The surface this nanobody covers is a helix and the neighbouring beta strands of PurS, a subunit of phosphoribosylformylglycinamidine synthase, here from Gloeomargaritaceae. All structures and binding effects below are model predictions, so experiments might show something different.

Target: MTAYRAEIFITLKPSVLDPAGTAITKGLQQQQYPGVQEVRIGKYIELTLTAADASTAHAQVEQMCQEVLTNPVIETYRFTLEAGR

Starting nanobody: QVQLQESGGGLVQAGGSLRLSCAASGRTSSIYIMGWFRQAPGTEREFVAAIVWDVGRTYYADSVKGRFTISIDKAKNTVYLQMNSLKPEDTAVYYCAASRYYSRDDLYDYWGQGTQVTVSS

Computed backbone of the complex, before any changes:
């Protein structure tokens, strides 16, 4: 069993409204940053796991993203996976 | 900081084969996944195939599964797309793409300039 570290980024799909991002966009524009055009908010997850090999670890992380870590109707994910600490 | 150079495109008759190549240079140690996308005039760019660099897992669009095979040559930092049983609807500009992050979408960080594949009937 080998340790793997995943860096996972979760964002709303482009077609999905982001009310928090919209509020931040307006706040920044009103506070001396008129060049801000759009702000969208996402999640960053650091995750460690043990698996027999990198292929197994990759498949497990993707399954976690699909089944637990995202709402697949409104969110998308991307990740990288590295062996070790 | 990764540069991608495609080659191998051209004109081929339906039922024929082509092999596309994509050579990666620069900070290639940061690449996690490489893939191929294609775009015909008047359409959105669509996913074709991808391979997770060190892991070797492969993914294919349903429209090419069984006909196309993606592979890598790690010594040359090169990914290949073997396209067999080509159809006129495979006609498109094919783009090589690479990213530090695995993604189901076309959210890749680096893109080649594209190579034309034309399949005549």
């Amino acid at each position: 069993m080998t340790a793997y570290r995943a860096e996972i980024f979760i964002t709303l799909k482009p077609s999905v409204l982001d009310p928090a991002g919209t509020a931040i966009t307006k706040g920044l524009q009103q506070q001396q940053y008129p060049g801000v055009q759009e702000v969208r908010i996402g999640k960053y997850i650091e995750l460690t796991l043990t698996a027999a090999d990198a292929s197994t670890a990759h498949a497990q992380v993707e399954q976690m993203c699909q089944e637990v870590l995202t709402n697949p109707v409104i969110e998308t994910y991307r990740f990288t996976l590295e062996a070790g600490r | 900081q990764v540069q991608l150079q495609e080659s191998g495109g051209g004109l081929v008759q339906a039922g024929g084969s082509l092999r596309l190549s994509c050579a990666a240079s620069g900070r290639t140690s940061s690449i996690y996944i490489m893939g191929w996308f294609r775009q015909a005039p008047g359409t959105e760019r669509e996913f074709v195939a991808a391979i997770v660099w060190d892991v070797g897992r492969t993914y294919y669009a349903d429209s090419v599964k069984g006909r196309f095979t993606i592979s890598i040559d790690k010594a040359k930092n090169t990914v290949y797309l073997q396209m067999n049983s080509l159809k006129p609807e495979d006609t498109a500009v094919y783009y090589c793409a690479a990213s530090r992050y695995y993604s189901r979408d076309d959210l890749y960080d680096y893109w080649g300039q594209g190579t034309q594949v034309t399949v005549s009937s």

Numbering runs sequentially along each chain, with no antibody scheme. At the start, the binder's CDR2 lies against the helix around target Ser55 and His58, CDR3 follows the strand around target Phe79, and Tyr32 of CDR1 reaches both. Each round is compared with the parent, the best design so far.

Round 1 makes two CDR2 swaps, W53R+V55I, and the modelled interaction gets stronger. Binder position 53 has no lasting contact with the target as either tryptophan or arginine. Ile55 keeps valine's contacts with target Ala54 and Ser55 and, being one carbon larger, also reaches His58. Better coverage of the helix is a plausible cause, but the swaps are not tested separately. Both enter the parent.

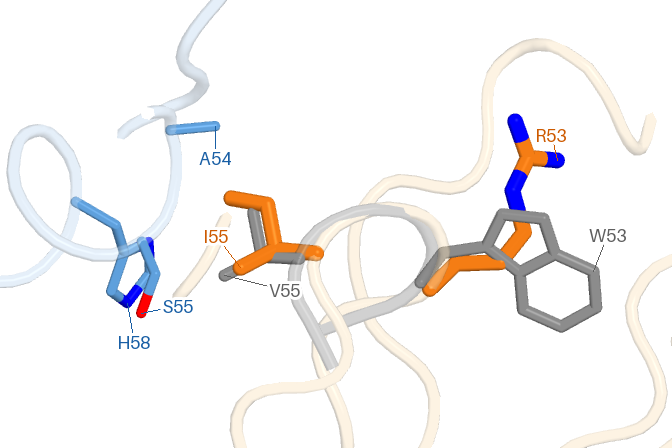
W53R+V55I, with old side chains in gray, new ones in orange, and target Ala54, Ser55 and His58 in blue. Only one of the repeated predictions is pictured each time, with dashes for its possible hydrogen bonds; the description keeps to bonds found in a majority of the models.

Round 2, Y59S+S103M, is predicted to weaken binding. In CDR2, Tyr59 hydrogen-bonds to target His58 and Glu62, whereas the short serine holds neither. In CDR3, Met103 settles against target Arg78, which serine only grazed, while binder Arg100 loses its backbone hydrogen bond to target Thr80. The losses seem to outweigh the gains, and the parent stays.

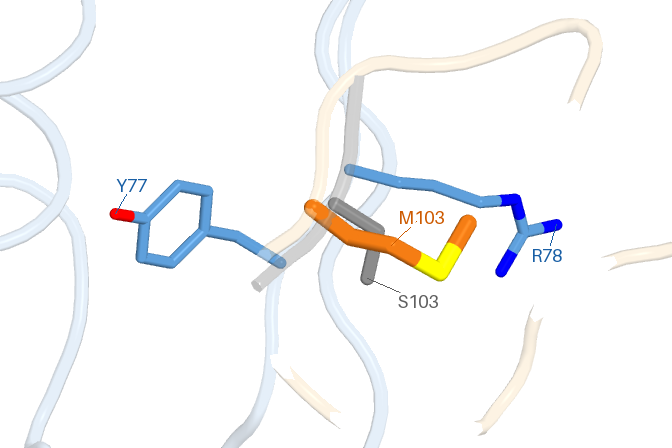
S103M beside target Tyr77 and Arg78.

With Y32M in round 3, the modelled interaction gets weaker. Binder Tyr32 hydrogen-bonds to target His58 and rests against both it and Leu81. Flexible methionine makes no stable contact, suggesting that hydrophobicity alone cannot link the helix and strand here. The swap is dropped.

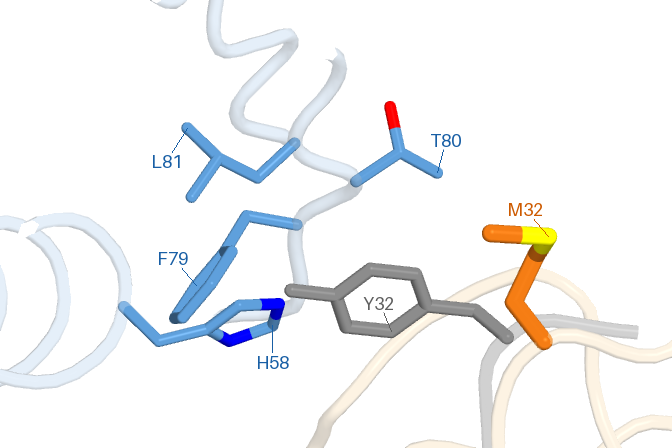
Y32M with target His58, Phe79, Thr80 and Leu81.

Round 4 tries Y59F, and predicted binding is about unchanged. Without the hydroxyl, binder Phe59 gives up the hydrogen bonds to target His58 and Glu62, but its ring leans on His58. Those bonds therefore look dispensable when a ring remains. The parent keeps tyrosine.

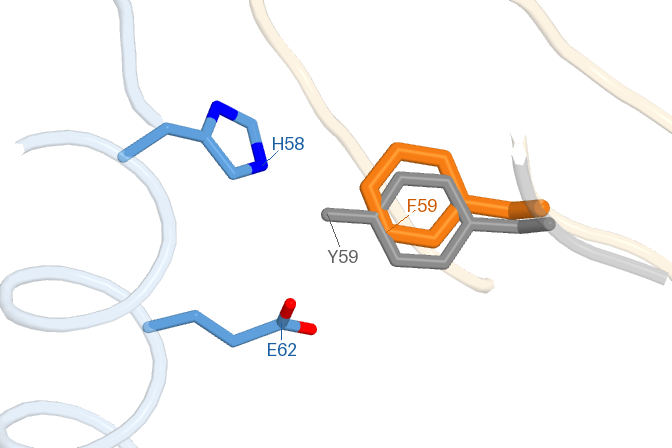
Y59F next to target His58 and Glu62.

Round 5 brings Y32F, which is predicted to weaken binding sharply. Binder Phe32 loses tyrosine's hold on target His58 and Leu81 and only brushes Thr80, while binder Tyr102 also comes away from His58. Since only a hydroxyl is removed, its hydrogen bond probably helps seat the ring. Tyr32 stays.

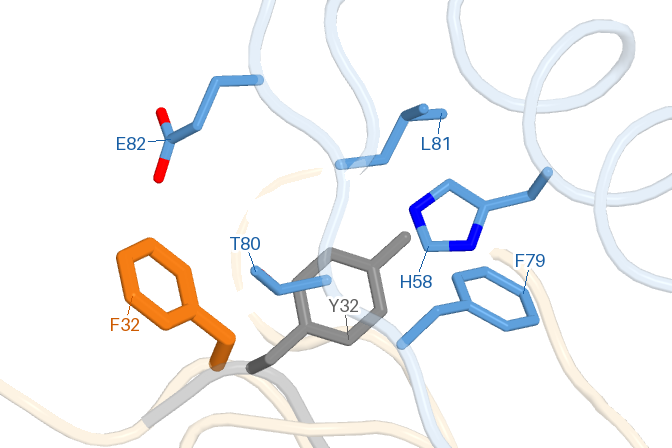
Y32F near target His58 and the stretch from Phe79 to Glu82.

In round 6, R100S in CDR3 makes the modelled interaction much weaker. The variant cannot be placed reliably on the target, so its contacts offer no explanation. The parent's Arg100 has just a backbone hydrogen bond to target Thr80, which serine could in principle make too. Arginine does pair with target Glu7 in the starting design, so charge may matter, as may loop shape. The swap is discarded.

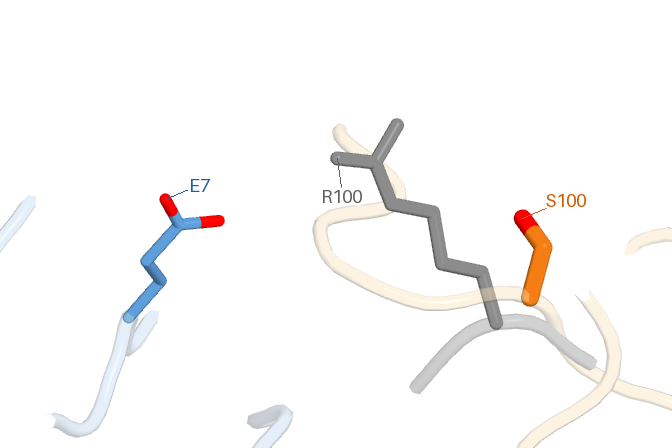
R100S, laid onto the parent's pose, with target Glu7.

Y102H, in round 7, leaves predicted binding roughly level. Binder His102 keeps the backbone-to-backbone hydrogen bond with target Phe79, the hydrogen bond to Glu62, and contact with His58, Glu62 and Phe79, losing only Tyr77. A smaller flat ring apparently does much the same job. The parent is unchanged.

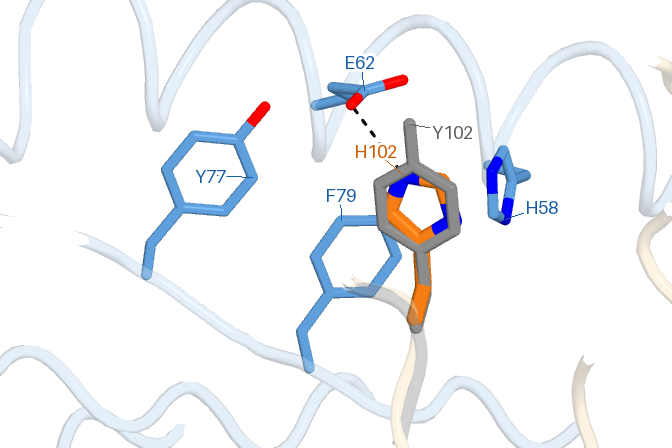
Y102H among target His58, Glu62, Tyr77 and Phe79.

Round 8 combines Y32W+R57T, and the modelled interaction gets far weaker. No trustworthy binding arrangement emerges. Tryptophan is bulkier than binder Tyr32 and lacks the hydroxyl that engages target His58, while threonine is much shorter than CDR2's Arg57, which lies along target Ser55 and His58. Earlier rounds make position 32 the likelier cause, though this pair cannot prove it. Neither swap is kept.

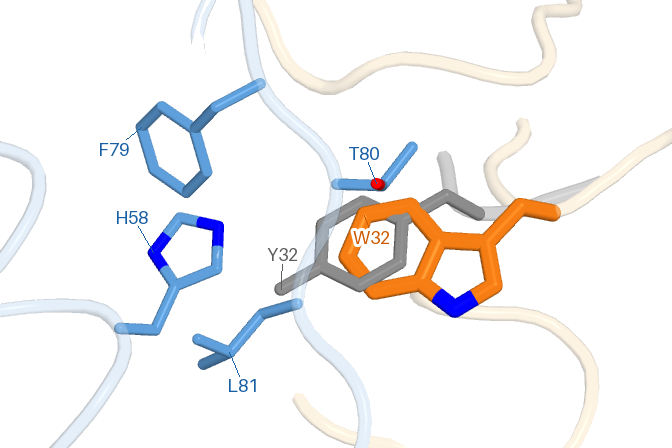
Y32W with target His58, Phe79, Thr80 and Leu81.

Round 9, R100K+Y101F, is predicted to weaken binding. Binder Phe101 covers target Phe9, Arg78, Phe79 and Thr80 just as tyrosine does. Lys100 keeps the positive charge but loses the backbone hydrogen bond to target Thr80 and only skims the strand. Lysine may support the loop less well, although the missing hydroxyl at 101 could also contribute. The parent stands.

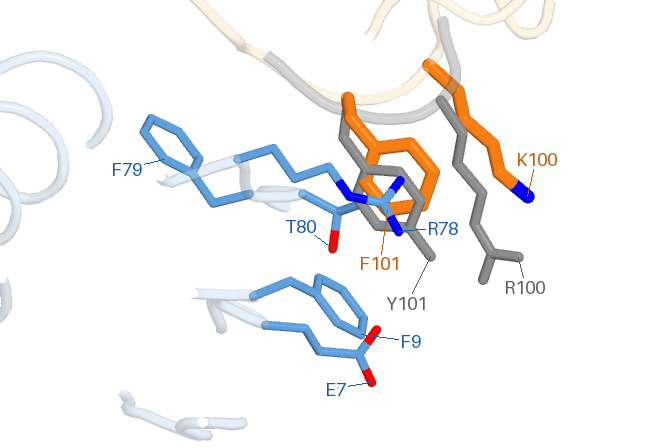
R100K+Y101F facing target Glu7, Phe9, Arg78, Phe79 and Thr80.

After R57K in round 10, the modelled interaction is about the same. Binder Lys57 trades arginine's contacts with target Ser55 and His58 for a salt bridge to Glu62. The exchange appears to break even and is not carried forward.

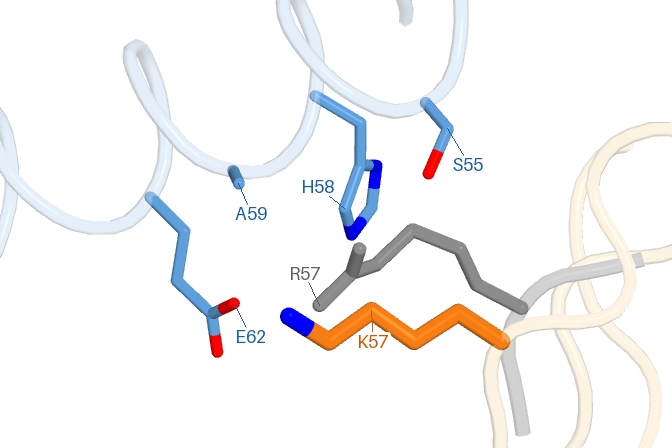
R57K along target Ser55, His58, Ala59 and Glu62.

Round 11 tries Y102N+R104N, which is predicted to weaken binding greatly. The variant has no dependable placement. In the parent, Arg104 makes no lasting contact, whereas Tyr102 sits among target His58, Glu62, Tyr77 and Phe79. Replacing that ring with a small polar amide is the more likely problem, but its effect is not isolated. Both swaps are dropped.

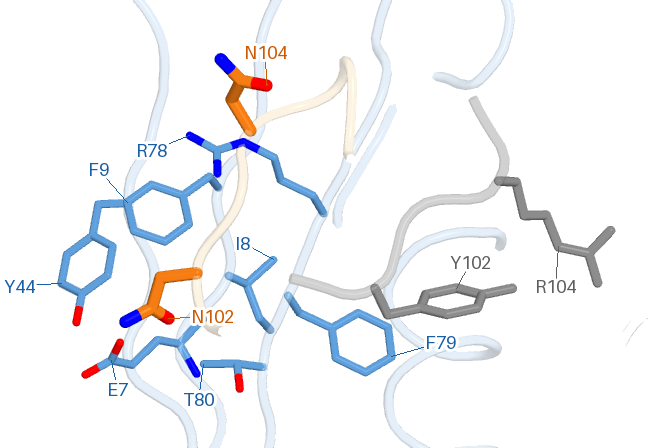
Y102N+R104N, laid onto the parent's pose, with target residues including Phe9, Arg78, Phe79 and Thr80.

With Y102L+L107F in round 12, the modelled interaction gets weaker. Binder Leu102 retains its backbone bond and packing with target Phe79 but lets go of His58, Glu62 and Tyr77. CDR3 position 107 hardly reaches the target in either form. A branched side chain seems to span helix and strand less well than a ring, though Phe107 may share the blame. The parent stays.

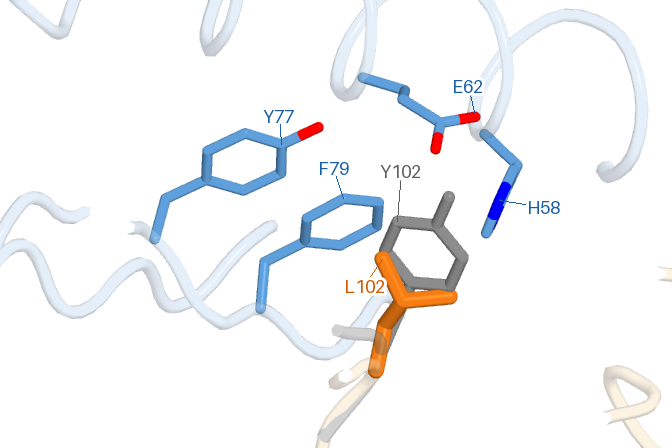
Y102L among target His58, Glu62, Tyr77 and Phe79.

Round 13, Y102F, is predicted to strengthen binding. Binder Phe102 keeps the ring contacts with target His58, Glu62, Tyr77 and Phe79, plus the backbone bond, and loses the hydrogen bond to Glu62. Perhaps that bond does not repay the cost of taking a polar group out of water, which would also fit histidine's lack of benefit. This becomes the parent.

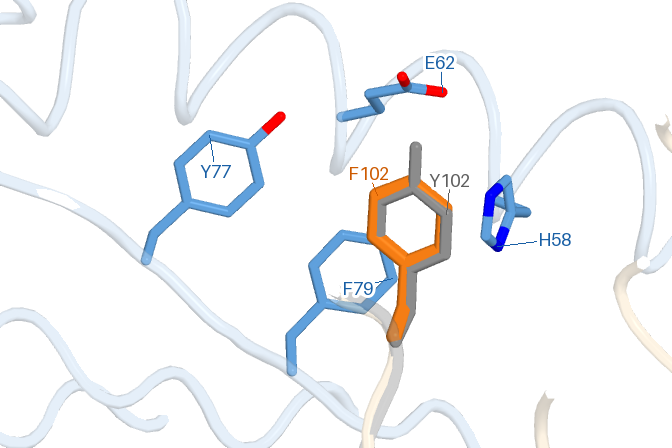
Y102F among target His58, Glu62, Tyr77 and Phe79.

In round 14, R57S+Y101T makes the modelled interaction weaker. Binder Ser57 hydrogen-bonds to target Ser55 in place of arginine's contact with His58. Binder Thr101 touches only target Thr80, abandoning Phe9, Arg78 and Phe79. Lost coverage of the strands is the probable cost, although both swaps arrive together. Neither is retained.

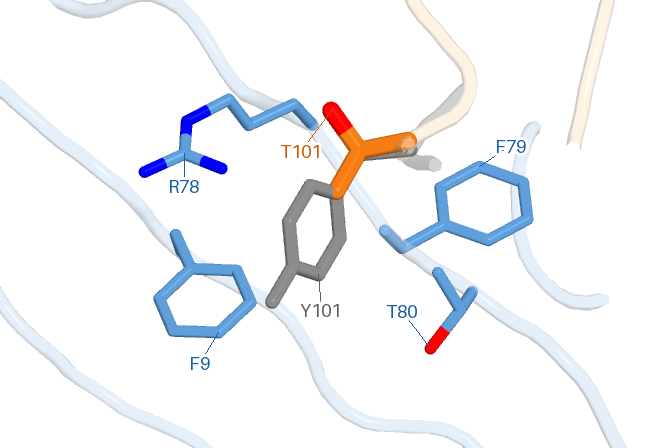
Y101T over target Phe9, Arg78, Phe79 and Thr80.

Round 15 pairs I33S+R57Q, and the modelled interaction gets stronger. CDR1 position 33 has no stable target contact before or after. Where this parent's Arg57 only rests on target His58, Gln57 lies against both Ser55 and His58 and hydrogen-bonds to Ser55. Binder Tyr32 also shifts, exchanging packing against target His58 and Leu81 for contact with Thr80 and a hydrogen bond to the Leu81 backbone. A neutral amide may suit this polar patch, or Ser33 may let its neighbour settle differently. Both swaps are carried forward.

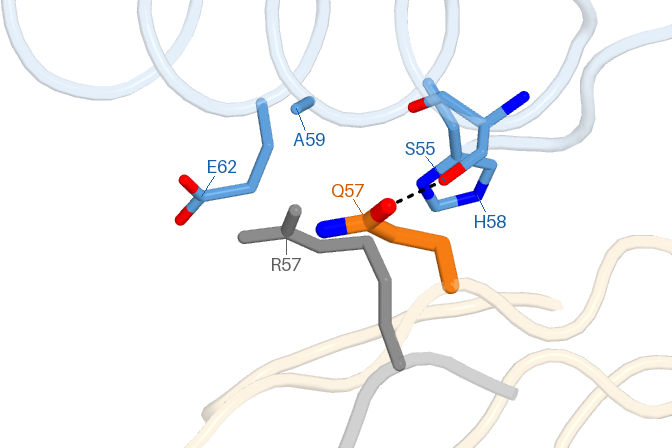
R57Q along target Ser55, His58, Ala59 and Glu62.

Round 16, Y101F+R104Y, is predicted to weaken binding substantially. Binder Phe101 again preserves tyrosine's contacts. In this parent, however, Arg104 forms a salt bridge with target Glu62, and uncharged Tyr104 merely rests against it. Binder Phe102 also loses contact with that glutamate. The lost charge pair is a reasonable explanation, but Y101F is never tested alone and cannot be cleared. The parent stands.

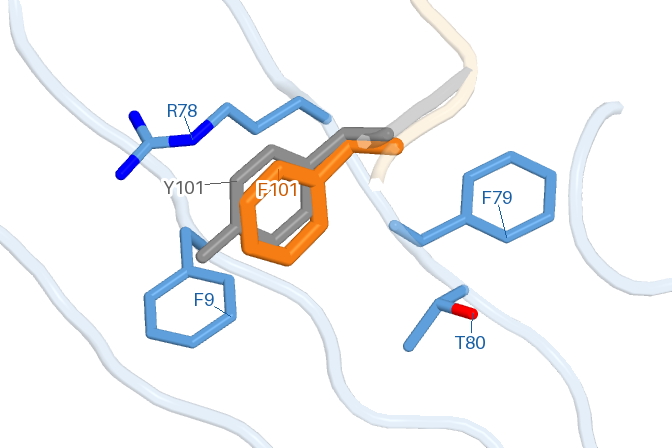
Y101F over target Phe9, Arg78, Phe79 and Thr80.

The best design overall is the one from round 15, carrying I33S+W53R+V55I+R57Q+Y102F. It is predicted to bind much more strongly than the start, with moderate confidence in the modelled interface.

Final nanobody: QVQLQESGGGLVQAGGSLRLSCAASGRTSSIYSMGWFRQAPGTEREFVAAIVRDIGQTYYADSVKGRFTISIDKAKNTVYLQMNSLKPEDTAVYYCAASRYFSRDDLYDYWGQGTQVTVSS

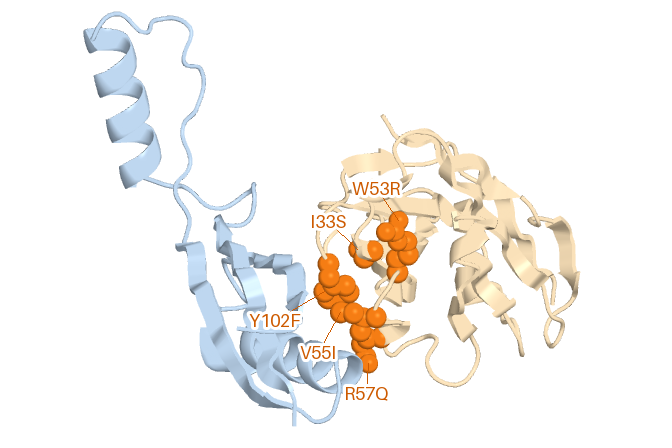
The final complex, with the target in pale blue, the binder in pale orange, and side chains that differ from the start as orange spheres.

The predictions favor a binder that grips both the helix around target His58 and the strand around target Phe79 with aromatic side chains. On the binder, that means tyrosine with its hydroxyl at 32, a broad ring at 101, where tyrosine is the safest choice, and phenylalanine at 102, whose backbone pairs with the strand. Either tyrosine or phenylalanine serves at 59. Along the helix, hydrophobic Ile55 and neutral, polar Gln57 belong to the favored combination, though each arrives with a second swap. Arginine is worth keeping at 100, for reasons the contacts leave unclear, and probably at 104, where it can pair with target Glu62.

The predictions argue against replacing binder Tyr32 and, on evidence from paired swaps, against small or non-aromatic residues at 59, 101 and 102. Avoid treating all the binder's tyrosines alike, too: removing the hydroxyl is predicted to weaken binding sharply at 32, change little at 59, and strengthen it at 102.